Interviewer: The target is the FeS assembly protein IscX from Pseudoalteromonas denitrificans: MRVSIYLLLSIWLATIFTIEDERFRQNNMGLHWTDSFGIAESLCDKYSEQDPSRIRFTQLRNLVLSLDEFDDDPEHCGERVLEAIQQAWIDEVRE

The starting nanobody, numbered sequentially along its chain, is: QVQLQESGGGLVQAGGSLRLSCAASGNTSSIESMGWYRQAPGKEREFVAAIVFNGKTHYADSVKGRFTISRDNAKNTVYLQMNSLKPEDTAVYYCASNFGDYWGQGTQVTVSS

The predicted pose of the binder on its target:
């Protein structure tokens, strides 16, 4: 019955690998406020109709916080961070 | 232009629960997120929880797992379900739109030991 042993080991190994990979992804995935280029890329993809040069910073903050990929403290958002995100978004649209 | 009215505050024993409500009125089409802040006597106002226009939620680490924010779009109302309350949760709780564009008057939550 060596075939059933291999099947069980394969199932257990795949399950363990999947669980550990999911935990690593959750712990290390996500954009932070300082990831200006990653945020800009996501904003460009999701909000292609938005003119980034005319956006208010309070609106920009809401758009960033809406991104599924974003995982940072909402209060760690400063004016310099928003300026960098806005500029990266403007640059992304023009390219 | 936007008025925010909190309700549901009060006195509760440690380990107990309260549910806060915040109803928005006025130009509610400008509201993209709603949330809760709190301020204890002698402390700075701190972020508690928020829900963004697409339903994504954010929580302060100190309340994560104990507090749940939810929204009823038909009523322009958000709720903060506060469970496993601690004396440290004693504060005036403020509703805010768009992370601080408009503020409610606040509602007192007091957790006795």
């Amino acid at each position: 019955m060596r075939v059933s042993i291999y099947l069980l080991l394969s199932i257990w190994l795949a399950t363990i690998f999947t669980i550990e990979d999911e935990r690593f992804r959750q712990n290390n995935m996500g954009l932070h406020w300082t990831d200006s280029f990653g945020i800009a890329e996501s904003l460009c993809d999701k909000y292609s109709e938005q003119d980034p040069s005319r956006i208010r910073f309070t609106q920009l903050r809401n758009l960033v916080l809406s991104l599924d990929e974003f995982d940072d403290d909402p209060e760690h958002c400063g004016e310099r961070v928003l300026e960098a995100i806005q500029q990266a978004w403007i640059d992304e649209v023009r390219e | 232009q936007v008025q925010l009215q909190e309700s549901g505050g009060g006195l509760v024993q440690a380990g107990g629960s309260l549910r806060l409500s915040c109803a928005a009125s006025g130009n509610t089409s400008s509201i993209e997120s709603m949330g809760w802040y709190r301020q204890a006597p002698g402390k700075e106002r701190e972020f508690v929880a928020a829900i963004v226009f697409n339903g994504k939620t954010h929580y302060a680490d100190s309340v994560k797992g104990r507090f749940t924010i939810s929204r009823d779009n038909a009523k322009n109302t958000v709720y903060l379900q506060m469970n496993s309350l601690k004396p440290e949760d004693t504060a005036v709780y403020y509703c805010a739109s768009n992370f601080g564009d408009y503020w409610g008057q606040g509602t007192q939550v007091t957790v006795s030991s």

Designer: All structures and binding changes here are computed predictions, not laboratory measurements.

Interviewer: The first step is V52N. The binder's Val52, in CDR2, rests against the target's Leu65 and Ser66. How does the edit change predicted affinity?

Designer: It probably lowers it sharply, and the starting design remains the incumbent. The variant has no reliable placement on the target. A polar amide likely suits the greasy leucine less well than valine does.

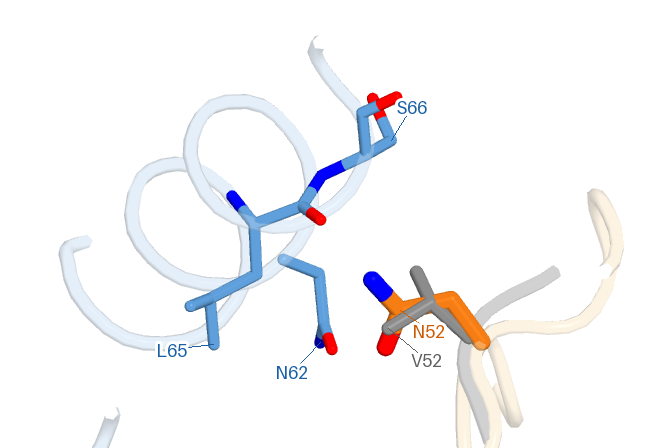
V52N overlaid on the earlier pose near Asn62, Leu65 and Ser66, with the old side chain gray, the new one orange and target residues blue. The close-ups each come from a single predicted structure, whose polar contacts are dashed; the text follows the consensus of the predictions, so the two can differ.

Interviewer: D101N edits a CDR3 aspartate touching the target's Thr58. Is it harmful or helpful?

Designer: Harmful, the prediction says, so Asp101 stays. The binding mode becomes uncertain. The charge may matter, but the Thr58 contact doesn't explain why.

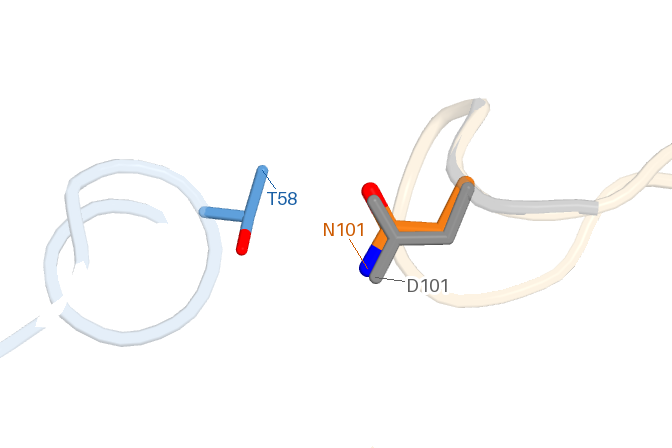
D101N overlaid on the earlier pose beside the target's Thr58.

Interviewer: Asn98, also in CDR3, hydrogen-bonds to the target's Asn62. Does N98D reduce affinity?

Designer: No, it is predicted to raise it, giving a new incumbent. Asp98 keeps the bond, and a carboxylate may accept it from the target's amide more strongly.

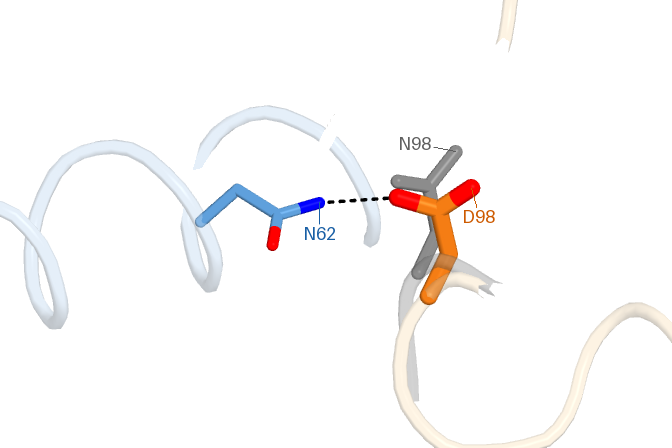
N98D beside the target's Asn62.

Interviewer: F53W comes with D98F. In CDR2, Phe53 contacts the target's Tyr47, Asn62, Leu63 and Ser66, while Asp98 bonds to Asn62. Characterise the outcome.

Designer: Severely impaired binding is predicted, with no dependable pose, and the pair is dropped. Tryptophan may be too bulky, and phenylalanine cannot make aspartate's hydrogen bond. Either could be responsible.

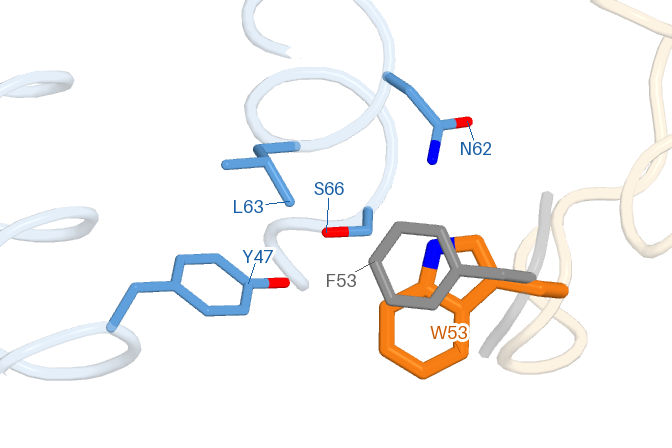
F53W with the target's Tyr47, Asn62, Leu63 and Ser66.

Interviewer: F53S edits that same ring, alongside S33A in CDR1, where serine hydrogen-bonds to the target's Asn62. Tell me if they compromise binding.

Designer: Yes, badly in the model, so neither is kept. The complex is unresolved. Losing the hydroxyl, the ring's broad contact surface or both could account for that.

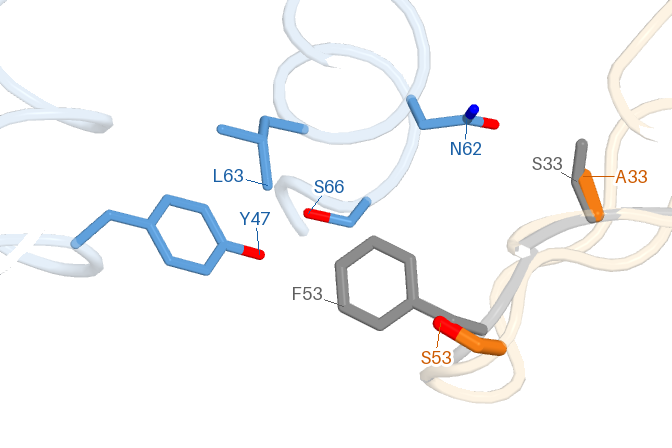
F53S and S33A overlaid on the earlier pose, with the target's Tyr47, Asn62, Leu63 and Ser66.

Interviewer: Phe99 in CDR3 lies against the target's Arg61, Leu65 and Pro74. How does F99W change affinity?

Designer: The prediction is that it rises, and this becomes the incumbent. Trp99 keeps those contacts and adds a hydrogen bond to the target's Asn62. Indole probably suits this mixed surface because it combines a flat nonpolar face with an NH donor.

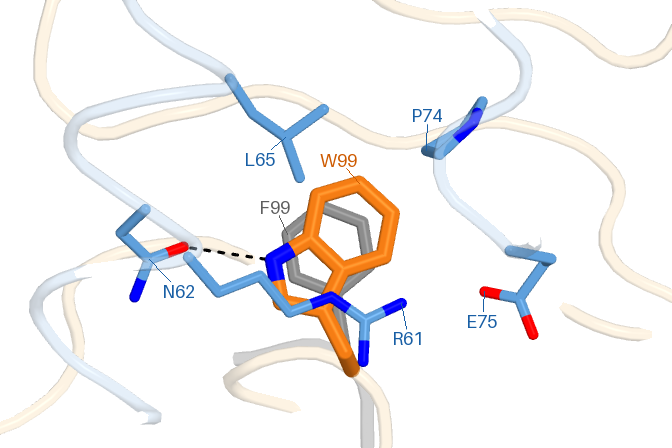
F99W among the target's Arg61, Asn62, Leu65, Pro74 and Glu75.

Interviewer: His58 in CDR2 bonds to the backbone of the target's Leu65 and touches Leu65 and Pro74. Is H58Y harmful or helpful?

Designer: Very harmful, by prediction, and the incumbent stands. Tyr58 makes the same contacts, but the binder's Glu32 loses a hydrogen bond to the target's Asn62, and Phe53 loses touch with Asn62 and Leu63. The longer side chain may shift how the binder sits.

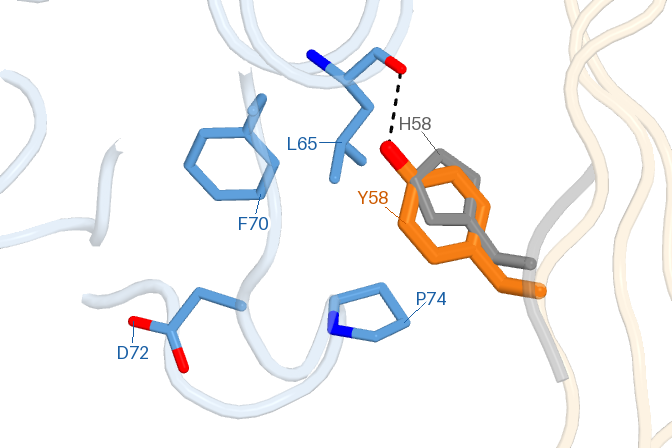
H58Y with the target's Leu65, Phe70, Asp72 and Pro74.

Interviewer: S33F replaces the serine bonded to the target's Asn62. Does it reduce affinity?

Designer: Yes, a steep fall is predicted, so serine stays. No convincing complex emerges. The ring cannot supply that bond and probably crowds the site.

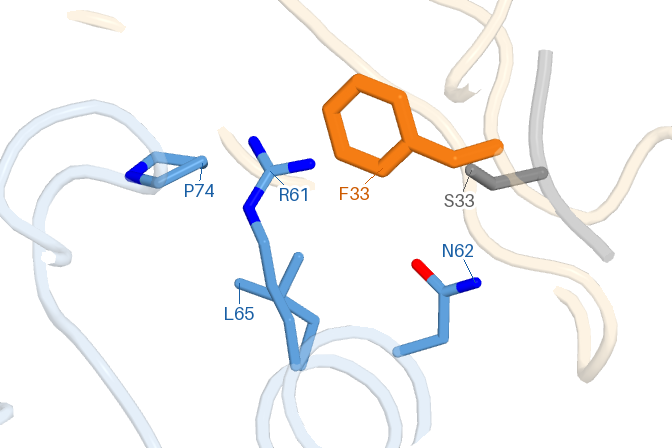
S33F with the target's Arg61, Asn62, Leu65 and Pro74.

Interviewer: E32N and S33Q edit CDR1 neighbours that both hydrogen-bond to the target's Asn62, with Glu32 also leaning on it. Characterise the outcome.

Designer: Predicted binding is heavily impaired, the pose is uncertain, and both are discarded. Amides can hydrogen-bond, but shortening one side chain while lengthening the other may misplace them.

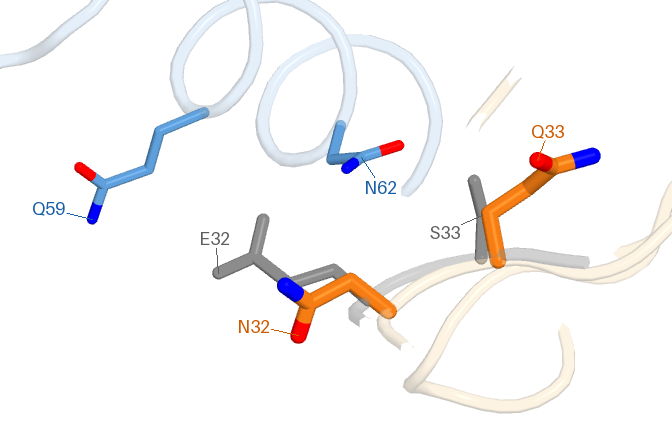
E32N and S33Q near the target's Gln59 and Asn62.

Interviewer: S33D comes with K56N. Ser33 bonds to the target's Asn62; Lys56 in CDR2 touches Ser66 and Leu67 and bonds to the backbone of Leu67 and Phe70. Tell me if they compromise binding.

Designer: Yes, modelled binding suffers greatly, with no settled pose, and the incumbent holds. Asparagine may be too short to reach those backbone groups, though the new charge at 33 could equally be the cause.

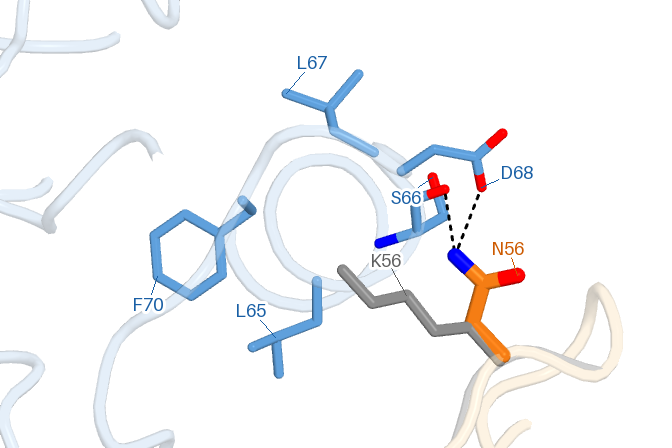
K56N with the target's Leu65, Ser66, Leu67, Asp68 and Phe70.

Interviewer: S33N is paired with N54Y. Ser33 bonds to the target's Asn62, and Asn54 in CDR2 sits against Ser66, bonding to its backbone. How does predicted affinity change?

Designer: It probably plunges, so both edits go. The binder can't be placed reliably. Each enlarges a small polar residue and may spoil a close hydrogen bond, but their effects can't be separated.

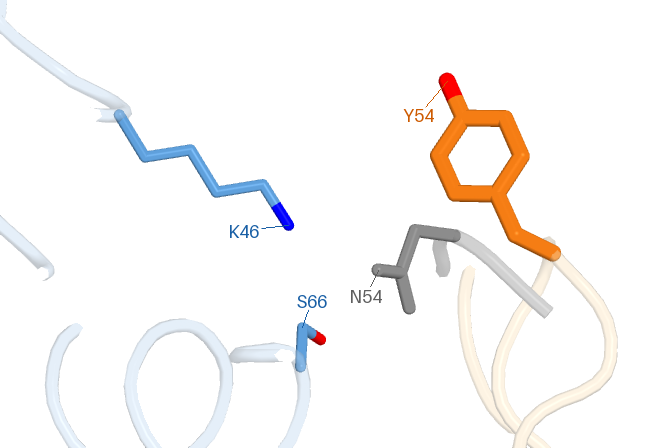
N54Y near the target's Lys46 and Ser66.

Interviewer: V52I edits the valine against the target's Leu65 and Ser66. Is it harmful or helpful?

Designer: Neither, apparently: predicted binding is about the same, and the incumbent keeps valine. Isoleucine touches the same residues. Unlike asparagine, it preserves the branched, nonpolar character this spot seems to prefer.

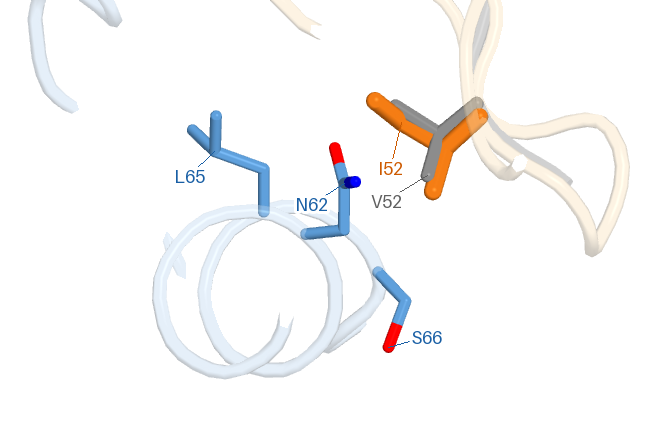
V52I with the target's Asn62, Leu65 and Ser66.

Interviewer: V52Y edits that valine again, while D98H replaces the aspartate bonded to the target's Asn62. Do they reduce affinity?

Designer: Yes, drastically in the prediction, and neither is carried forward. There is no trustworthy pose. Tyrosine may overfill valine's space, or histidine may substitute poorly for the carboxylate.

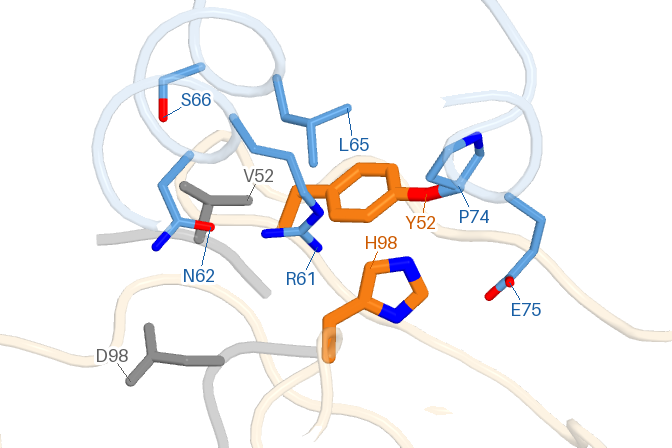
V52Y and D98H with the target's Arg61, Asn62, Leu65, Ser66, Pro74 and Glu75.

Interviewer: N54D edits the asparagine that touches the target's Ser66 and bonds to its backbone. Characterise the outcome.

Designer: Greatly impaired binding is expected, so Asn54 stays. Aspartate still touches Ser66 and gains a salt bridge to the target's Lys46, but the backbone bond disappears, and the binder's Val52 trades Ser66 for Asn62. Aspartate lacks the amide's donor, and the salt bridge seemingly cannot compensate.

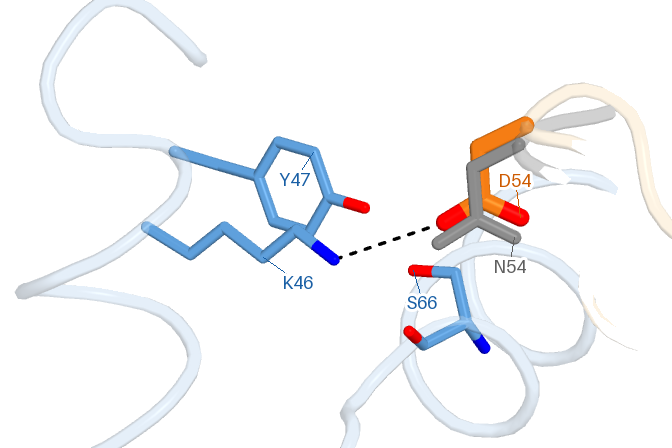
N54D with the target's Lys46, Tyr47 and Ser66.

Interviewer: S33K puts lysine in place of the serine bonded to the target's Asn62. Tell me if it compromises binding.

Designer: Yes, severely, according to the model, and it is dropped. The pose is undefined. Lysine can donate hydrogen bonds, but like phenylalanine it probably needs more room than this site offers.

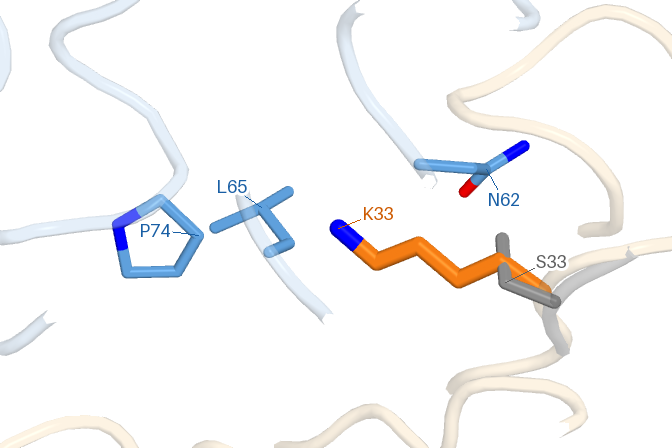
S33K overlaid on the earlier pose near the target's Asn62, Leu65 and Pro74.

Interviewer: D98A and W99D edit CDR3 residues that both bond to the target's Asn62, with Trp99 also covering Arg61, Leu65 and Pro74. How does affinity change?

Designer: A large drop is predicted, leaving the incumbent in place. No clear binding mode remains. The pair removes both bonding groups and puts a charge by a nonpolar patch, and any of that could contribute.

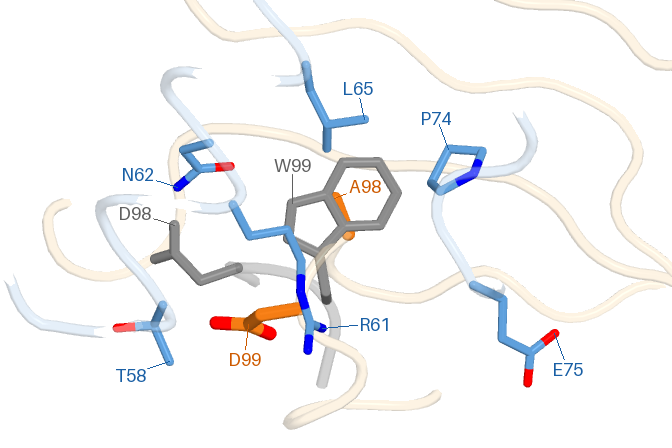
W99D and D98A with the target's Thr58, Arg61, Asn62, Leu65, Pro74 and Glu75.

Interviewer: In the incumbent, Phe53 contacts the target's Asn62, Leu63 and Ser66. Is F53Y harmful or helpful?

Designer: Strongly harmful in the model, so phenylalanine stays. The complex becomes uncertain over just an added hydroxyl, which perhaps lacks space or a bonding partner.

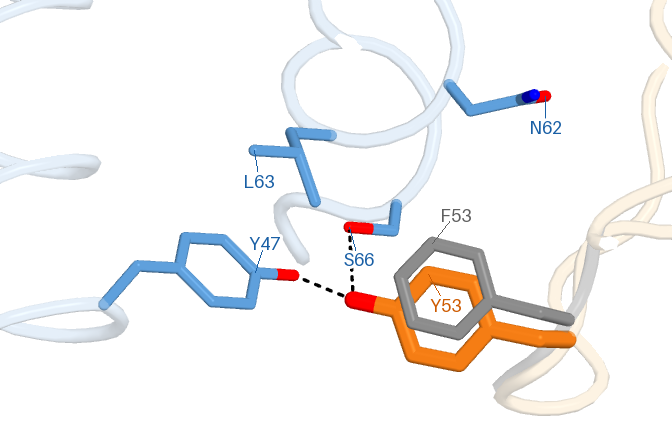
F53Y with the target's Tyr47, Asn62, Leu63 and Ser66.

Interviewer: F53Q replaces the same ring against the target's Asn62, Leu63 and Ser66. Does it reduce affinity?

Designer: Yes, predicted affinity falls a long way, and the edit is rejected. Gln53 makes no consistent contact. The binder's Glu32 also stops packing against Asn62, and Val52 leaves Leu65, suggesting that the ring helps seat its neighbours.

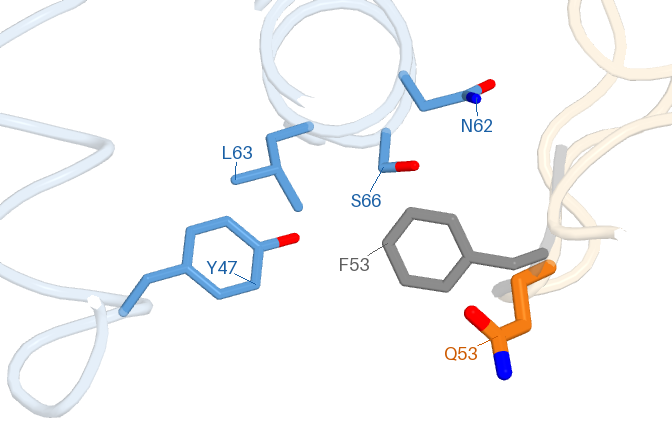
F53Q with the target's Tyr47, Asn62, Leu63 and Ser66.

Interviewer: E32L comes with H58Y. Glu32 touches and bonds to the target's Asn62; His58 touches Leu65 and Pro74 and bonds to Leu65's backbone. Characterise the outcome.

Designer: Improved binding is predicted, and the pair forms the new incumbent. Leu32 gives up the hydrogen bond and lies against the target's Gln59 and Asn62, while Tyr58 keeps histidine's contacts. The binder's Val52 loses contact with Leu65, and Lys56 with Ser66.

H58Y alone was strongly unfavorable, so E32L makes the difference when tyrosine is present. Perhaps leucine's packing tolerates a shift that glutamate's directional bond cannot. E32L alone is untested.

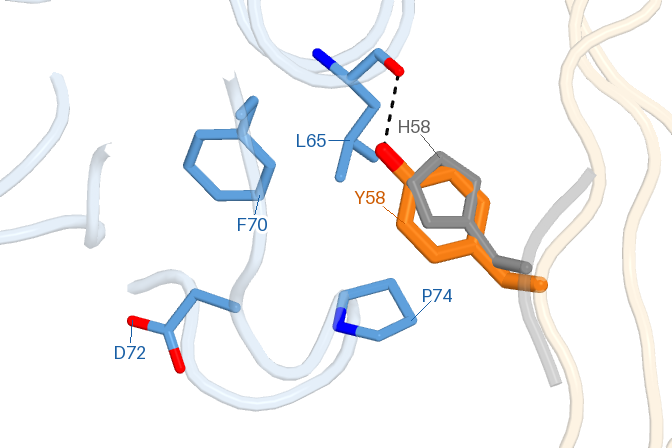
H58Y beside the target's Leu65, Phe70, Asp72 and Pro74.

Interviewer: Which design is best overall?

Designer: That one, carrying E32L, H58Y, N98D and F99W. Its interface is confidently modelled, and it is predicted to bind far better than the start. Its sequence is: QVQLQESGGGLVQAGGSLRLSCAASGNTSSILSMGWYRQAPGKEREFVAAIVFNGKTYYADSVKGRFTISRDNAKNTVYLQMNSLKPEDTAVYYCASDWGDYWGQGTQVTVSS

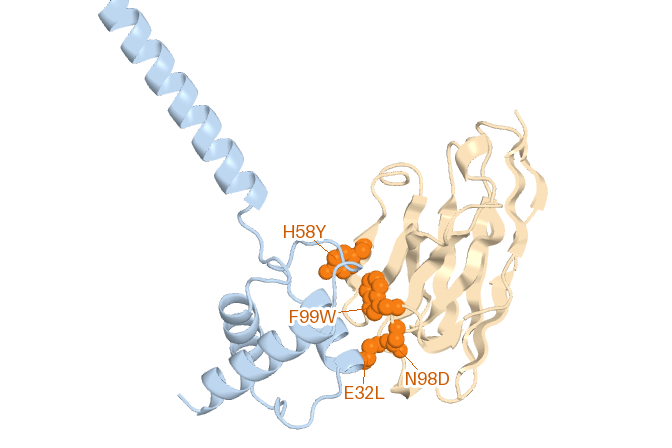
The final complex, with the target pale blue, the binder pale orange and side chains that differ from the start as orange spheres.

Interviewer: What does this target want from a binder?

Designer: The predictions favor surrounding the target's helical Asn62 with hydrogen-bond partners: a small serine at binder position 33, a carboxylate at 98 and tryptophan at 99, which also covers Arg61, Leu65 and Pro74. Along the same helix, they favor a compact, branched nonpolar residue at 52 and phenylalanine at 53.

The preferred design reaches the target's backbone with Asn54 at Ser66, Lys56 at Leu67 and Phe70, and Tyr58 at Leu65, that tyrosine being favored only alongside Leu32. Framework residues Tyr37 and Phe47, never edited, meet the target's Glu75, with Phe47 also on Pro74.

The predictions argue against bulk at 33, a polar amide at 52, even a modest polar change at 53, neutralising Asp101, and trading Asn54's backbone bond for a salt bridge.